Mutating a minibinder against bovine fibroblast growth factor 18

How does a small helical protein hold a surface where greasy side chains lie scattered among charges? This site on bovine fibroblast growth factor 18 spans helix, strands and loops, so a binder must cover the nonpolar patches while leaving polar groups a partner or access to water.

Target sequence: EENVDFRIHVENQTRARDDVSRKQLRLYQLYSRTSGKHIQVLGRRISARGEDGDKYAQLLVETDTFGSQVRIKGKETEFYLCMNRKGKLVGKPDGTSKECVFIEKVLENNYTALMSAKYSGWYVGFTKKGRPRKGPKTRENQQDVHFMKRYPKGQAELQKPFKYTTVTKRSRRIRPTHPG

Starting binder, 76 residues: SEEERQAREAAAVIVRDAQQAGLRDRLARLIRRLGPAGLRIFRRLVRILKRRLRAQGEEEKLQAVLRLKQDVEAQQ

Structure prediction before any mutation:
């Protein structure tokens, strides 16, 4: 019975959604394994000192059709988390550069690492005090670069897929209740 | 056996849909609604898929399945 219920449920949903391979926009926080706090996009400054629920720690994460590449925008400031050519984490108001694209890697320990799409092998990372690490000093197996996604409580059933475009910027000014 | 065939079919659907962000997100929500018994079956399938996809060198598919598992286990 268990196998039949699971199989039928999966089959029905995939058939009903065959044409939905759209990019996703998701709202969550990124908890840093080393600082014990959440990534904040404060503007140009990036830190990992956000308490749970901090408005600067709410991240709108835009993902591509295949779900491996992400752009990360601070909900409050609308700045994007980016990594420049020196490996410094910097917030930018315009997130269209490849410097603002990261490859999401799920690790064997079930944490997530974010590798720069432009500067391969450089990861988003933070010290115990929540200061950004320079990309060249990071490696995938360091706790400094490990994060846990933490979705807003009480909103899981209200979250809906978003278009990948800039809709959220303009729609939010005219907007329905966020997130979705 | 019929049970094995059905499991292979479910695994194939999981791998196929986990590779696309929208389908993966919907699939994660549906799996979470299956209750404890369905989640046990899902975890068993993921364990098998991880071993198989690693052995086959299918890194992108492996990552997709791991992202699905992470989304299912995020409790939201």

Every structure and binding outcome here comes from computer prediction rather than measurement.

At the start, the binder's first three helices gather around the target's N-terminal helix, which bears Phe6. The fourth helix lies against the target's strands near Val106, and the tail reaches target Tyr151. Each design is compared with the best one so far, called the reference.

1. If L23R were made, would binding to the target suffer? Result: No, predicted binding would actually improve. Leu23, in binder helix 2, rests against target Arg17, whereas the new arginine only grazes target Asp19. A charged side chain may suit this polar loop better than leucine, though so faint a contact is a thin explanation. L23R is carried forward.

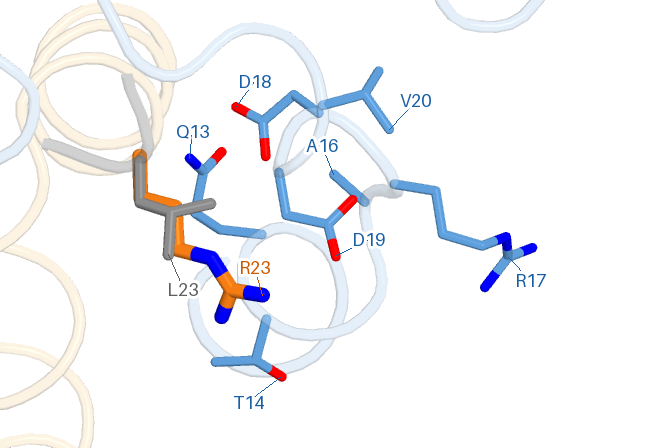
L23R beside target Arg17 and Asp19, with the old side chain gray, the new one orange and target residues blue. Only one of the repeated predictions is pictured each time, with dashes for its possible hydrogen bonds; only those that persist from model to model count as bonds in the text.

2. Is Q75Y expected to increase the affinity of the binder for the target? Result: Yes, an increase is expected. Gln75, in the binder's tail, hardly reaches target Tyr151. Tyrosine lies against both that residue and target Gln159, and the binder shifts. The broad ring plausibly offers more packing surface. Q75Y joins the reference.

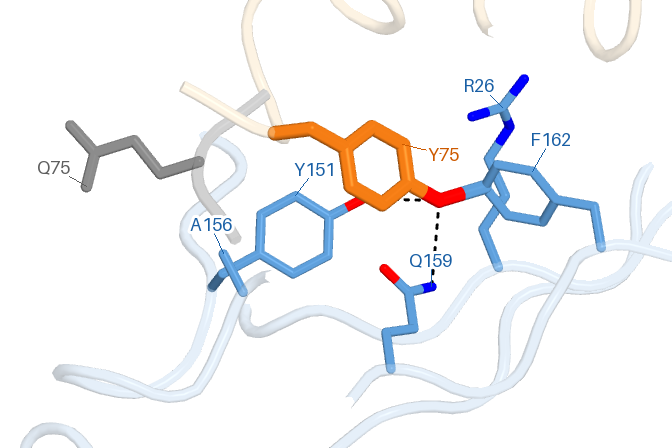
Q75Y with target Tyr151 and Gln159, the old binder overlaid on the new pose.

3. Does G38W disrupt the binder's association with the target? Result: Yes, the modelled association is weakened. Gly38, in binder helix 3, just brushes target Phe6. Tryptophan hydrogen-bonds to target Asn3, but the binder sits in a different pose, suggesting that the former arrangement has no room for a bulky ring. Glycine stays.

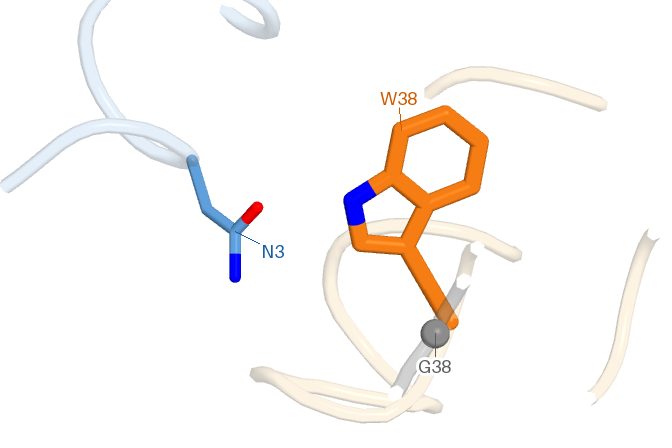
G38W with target Asn3, the old binder overlaid on the new pose.

4. What does L30W do to how well the binder recognises the target? Result: Predicted recognition looks essentially the same. From binder helix 2, either side chain covers target His9 and Gln13, and tryptophan adds a hydrogen bond to the latter. Meanwhile the pose shifts and binder Ala21 loses its packing against target Gln24 and Thr63, so gains and losses may cancel. Leu30 is retained.

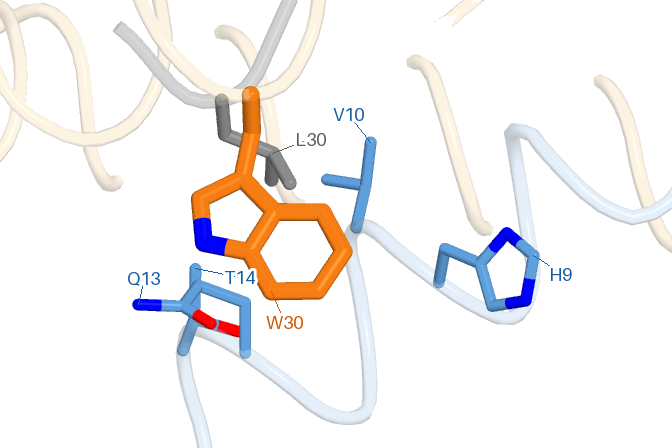
L30W beside target His9 and Gln13.

5. Does Q6E/G22M/R54Y undermine what the reference already does well? Result: Yes, predicted binding is severely undermined. In the reference, binder Gln6 in helix 1 hydrogen-bonds to target Arg7, binder Gly22 in helix 2 pairs backbones with target Arg22, and binder Arg54 in helix 3 forms a salt bridge with target Glu108. The mutant cannot be placed reliably. Crowding at the glycine or loss of the charge pair could be responsible, but neither is tested alone. All three mutations are dropped.

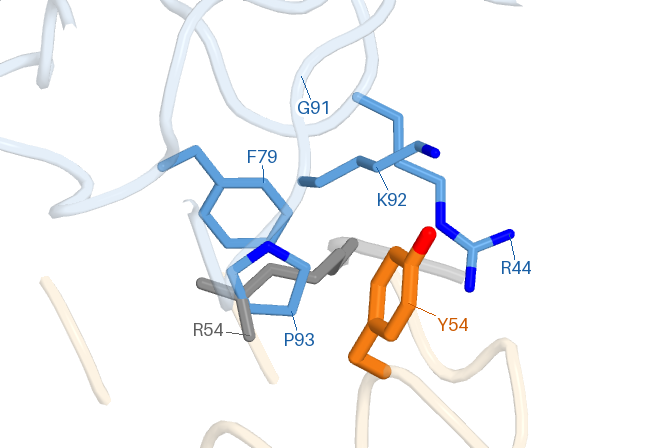
R54Y with target Arg44, Phe79 and Lys92, the old binder overlaid on the new pose.

6. If Q19G/A21N/A74M were made, would binding suffer? Result: No, it is predicted to improve. Binder Asn21, at the start of helix 2, keeps alanine's backbone pairing with target Thr65 and adds hydrogen bonds to target Arg26 and the backbone of Thr63 and Asp64. An amide both donates and accepts, which suits exposed backbone. In the binder's tail, Ala74 reaches only target Tyr151, while the longer, flexible methionine also covers target Tyr28, Lys149 and Arg150. Binder loop position 19 makes little contact either way. The pose shifts, and the credit belongs to the set, which enters the reference.

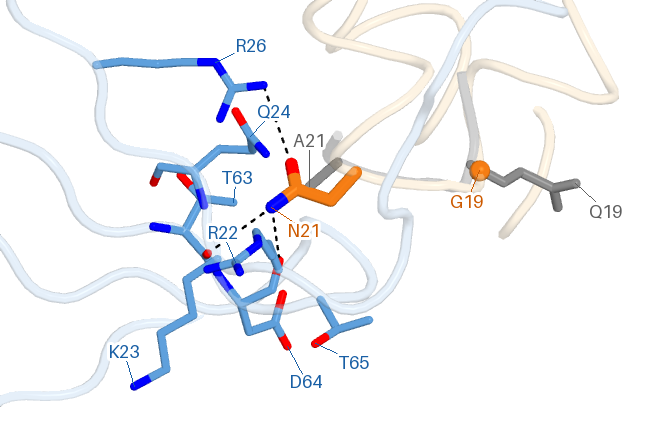
A21N and Q19G with target Arg26, Thr63, Asp64 and Thr65.

7. Is D17L/Y75Q expected to increase affinity? Result: No; no change is expected. In binder helix 1, Leu17 meets target Thr14 just as aspartate does. Binder Gln75 trades tyrosine's packing against target Tyr151 and Glu157 for a backbone-to-backbone hydrogen bond with Tyr151, perhaps an even exchange. Neither mutation is adopted here.

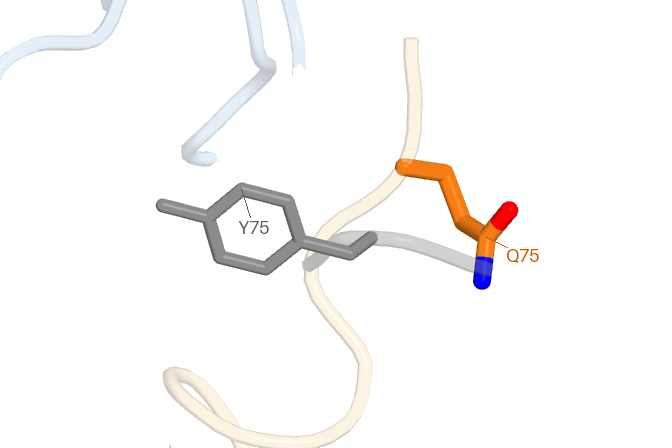
Y75Q, with the old binder overlaid on the new pose.

8. Does A64G disrupt association with the target? Result: Yes, computed association weakens. Position 64, in binder helix 4, has no lasting target contact as either residue, so the effect is presumably indirect. Alanine favors a helix, while glycine may loosen this one, which carries the side chains facing the target's strands. Ala64 remains.

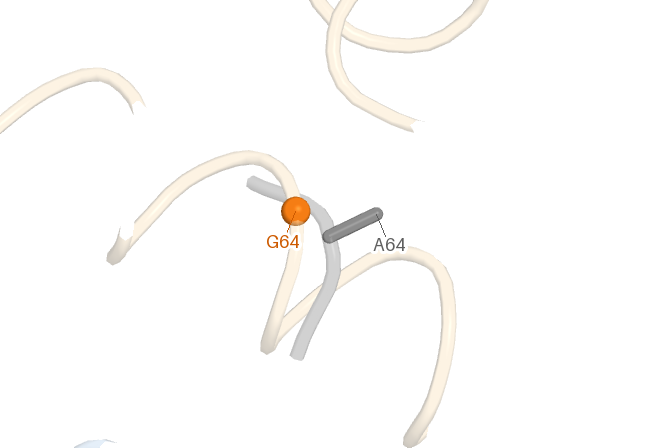
A64G, with no target residue near enough to be drawn.

9. How does R26I affect recognition of the target? Result: It looks much the same in the prediction. Binder Arg26, in helix 2, touches target Ala16 and hydrogen-bonds to the backbone of target Arg17. Isoleucine simply leans against that arginine. As the pose shifts, binder Asn21 gains hydrogen bonds to target Gln24 and Gly67, which may compensate. The reference is unchanged.

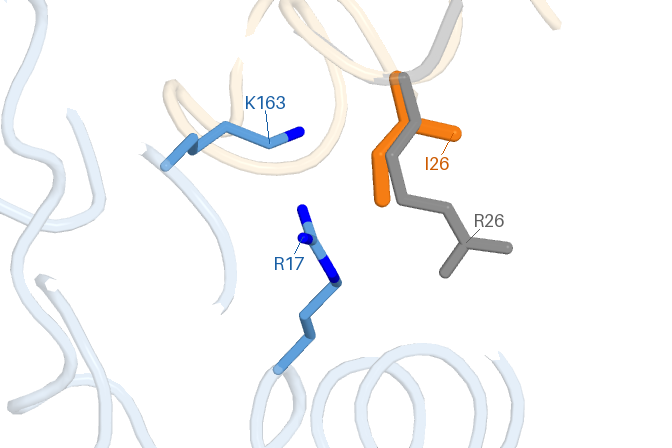
R26I with target Arg17 and Lys163, the old binder overlaid on the new pose.

10. Does R26F/L66S/Q70M undermine the reference's hold on the target? Result: Yes, the predicted loss is large. In the reference, Leu66 and Gln70 of binder helix 4 both cover target Val106, and the glutamine hydrogen-bonds to target Thr112 and Lys149. Serine offers less nonpolar surface, methionine cannot replace the amide's bonds, and phenylalanine cannot reproduce binder Arg26's bond to the target backbone. With no dependable pose for the mutant, any of these could be the cause. None is kept.

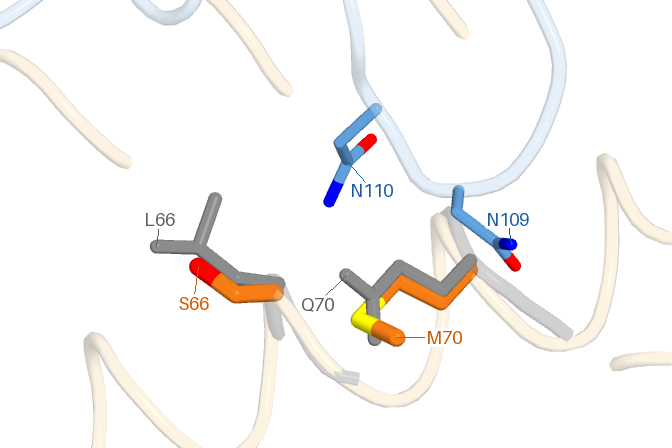
Q70M and L66S with target Asn109 and Asn110, the old binder overlaid on the new pose.

11. If R32K were made, would binding suffer? Result: Yes, modelled binding would suffer. Arg32, in binder helix 2, forms a salt bridge with target Glu157. Lysine keeps the charge but finds no stable partner, and binder Asn21 loses its backbone pairing with target Thr65. Arginine's longer reach and broader charged group may help seat the helix in this reference. Arg32 stays.

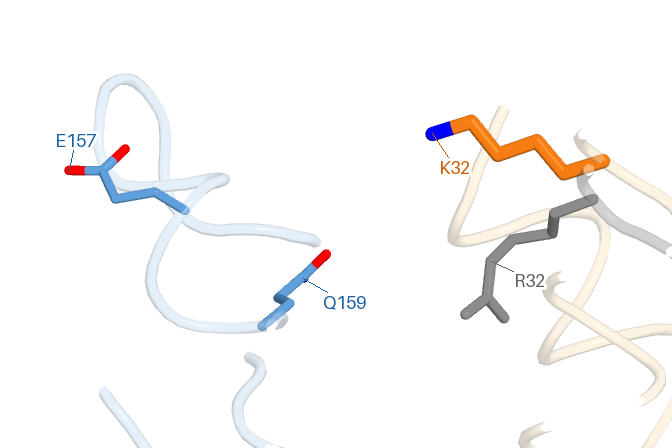
R32K with target Glu157 and Gln159.

12. Is Q20N/Y75Q expected to increase affinity? Result: Yes, a gain is expected. Binder loop residue 20 moves from target Val20 to target Phe66, and binder Gln75 again exchanges ring packing for backbone pairing with target Tyr151. Binder Asn21 gains a bond to the backbone of target Gly67, and binder Asp25 a salt bridge with target Arg26, although binder Arg32 loses its bridge. Since Y75Q also appears in the neutral design 7, the shorter amide at position 20 may be helping, but it is never tested alone. Both mutations are carried forward.

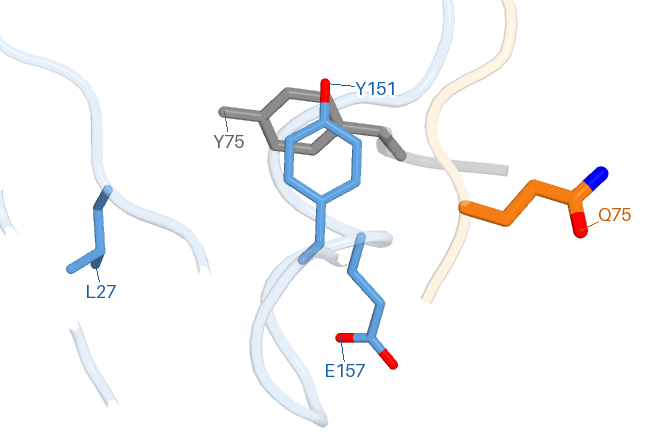
Y75Q beside target Tyr151 and Glu157.

13. Does Q76R disrupt association? Result: Yes, association is predicted to weaken. The binder's last residue keeps its backbone hydrogen bond to target Arg150, and arginine adds packing against target Ala156 and a salt bridge with target Glu157. Elsewhere, however, binder Asn20 leaves target Phe66 and binder Ile31 leaves target Phe6. A probably exposed charge pair may not repay that lost packing. Gln76 is retained.

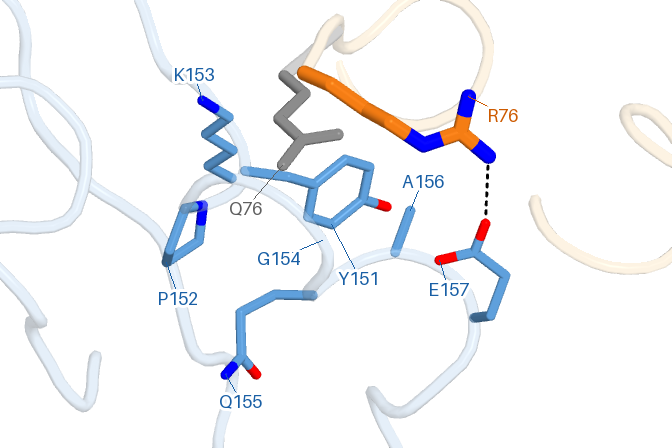
Q76R with target Tyr151, Ala156 and Glu157.

14. What is the effect of G19Q/M74A on recognition? Result: Predicted recognition suffers greatly. Both binder positions return to their starting residues. Position 19 still only skims the target loop around Phe66, but Ala74 gives up target Tyr28, Lys149 and Arg150, keeping just Tyr151, and the pose shifts. Lost methionine packing is the more visible explanation, though glycine may also allow the binder's loop a useful bend. Gly19 and Met74 stay.

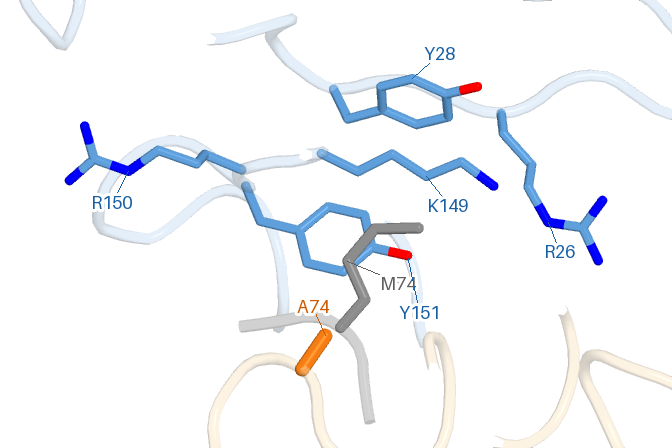
M74A with target Tyr28, Lys149, Arg150 and Tyr151.

15. Does R32W undermine what the reference does well? Result: Yes, it undermines predicted binding. Binder Arg32 now makes only glancing contact with target Tyr151 and Gln159, whereas tryptophan settles against target Leu158. Yet binder Asp25 loses its bridge to target Arg26, and binder Ile14 comes off target Phe6. As with lysine, replacing this arginine seems to unsettle contacts elsewhere. The mutation is discarded.

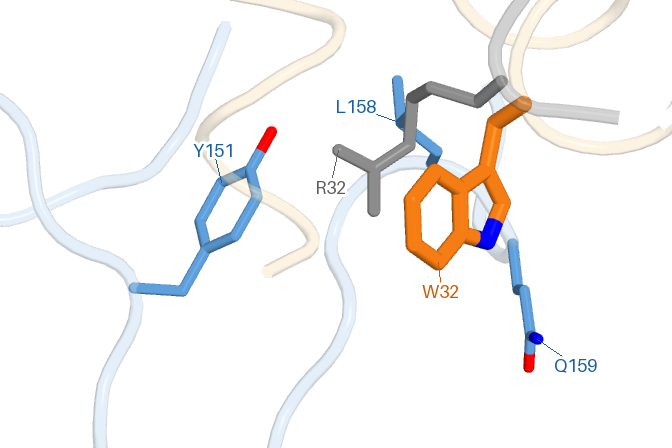
R32W with target Tyr151, Leu158 and Gln159.

16. If Q6N/R54H/M74Y were made, would binding suffer? Result: Yes, computed binding would suffer badly. Binder Asn6 engages target Arg7 where glutamine now has no lasting partner. Binder Tyr74 exchanges target Tyr28 for Met148 and hydrogen-bonds to the backbone of target Lys149 and Arg150. Binder His54, shorter than arginine and mostly neutral, loses the bridge to target Glu108. Both designs that replace Arg54 fare very poorly, which hints that the bridge matters, but each carries other mutations. The reference stands.

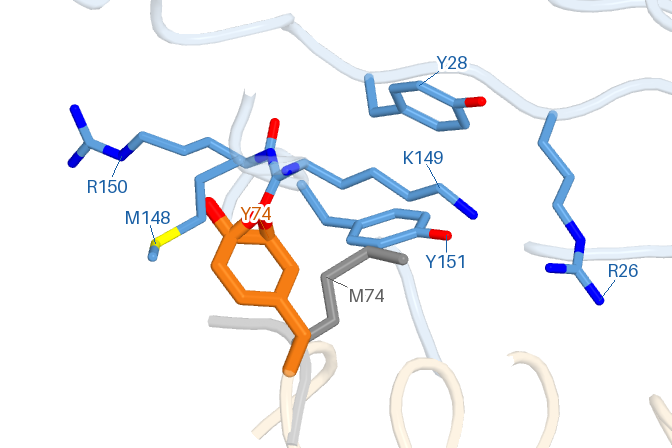
M74Y with target Tyr28, Met148, Lys149, Arg150 and Tyr151.

17. Is Q6M expected to increase affinity? Result: No; it is expected to hold steady. Unlike Gln6, methionine in binder helix 1 rests against target Asn3 and Val4. Binder Ile14 and Ile31 both lose target Phe6, however, so the new packing may merely offset the old. Gln6 is kept.

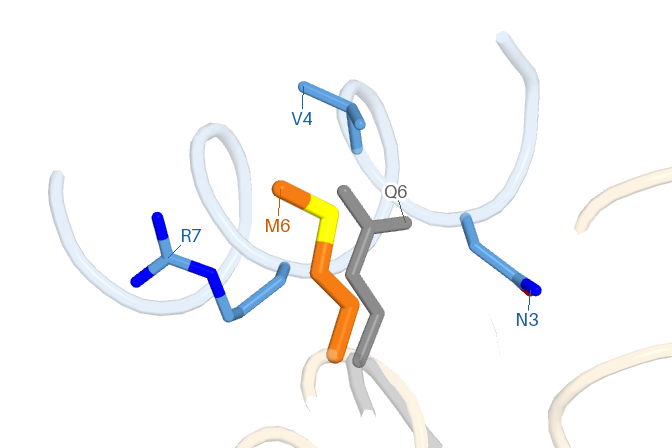
Q6M with target Asn3, Val4 and Arg7.

The best overall is design 12, which is predicted to bind far better than the start, with a confidently modelled interface. It carries Q19G/Q20N/A21N/L23R/A74M, position 75 having returned to glutamine.

Final sequence: SEEERQAREAAAVIVRDAGNNGRRDRLARLIRRLGPAGLRIFRRLVRILKRRLRAQGEEEKLQAVLRLKQDVEMQQ

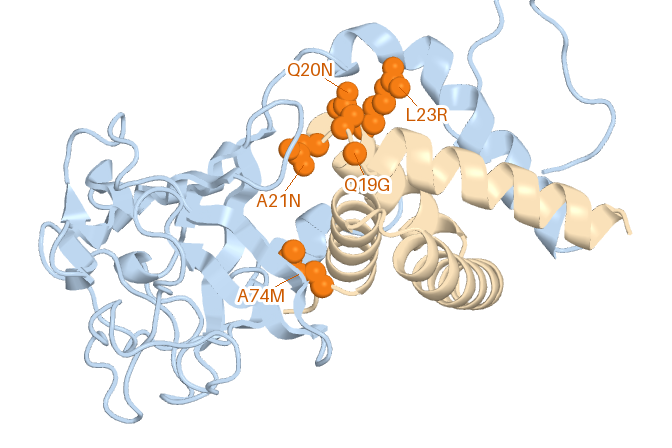
The whole final complex, with the target pale blue, the binder pale orange and side chains that differ from the start as orange spheres.

What, then, does this target want? The predictions favor aliphatic cover for its nonpolar patches: binder Ala10, Ile14, Ile31, Leu34 and Leu45 around target Phe6, binder Leu66 on target Val106, and a long, flexible Met74 against target Tyr28 and Lys149 to Tyr151. Along target Thr63 to Gly67, they favor binder Gly19 followed by the short amides Asn20 and Asn21, although these three and Met74 are supported only in combinations.

The favored design also supplies polar partners. Binder Gln63 bonds to the backbone of target Val106, and binder Gln70 to target Thr112 and Lys149. Binder Asp25 and Asp71 pair with target Arg26, and binder Arg54 with target Glu108. Arginine is preferred over the alternatives tried at binder positions 23 and 32, despite little direct contact.

In the binder, the predictions disfavor tryptophan at position 38, glycine at 64, arginine at 76, and combinations that remove Arg54 or Leu66 and Gln70. They often leave a new local contact unrewarded when established ones are lost, so judge each mutation across the whole interface.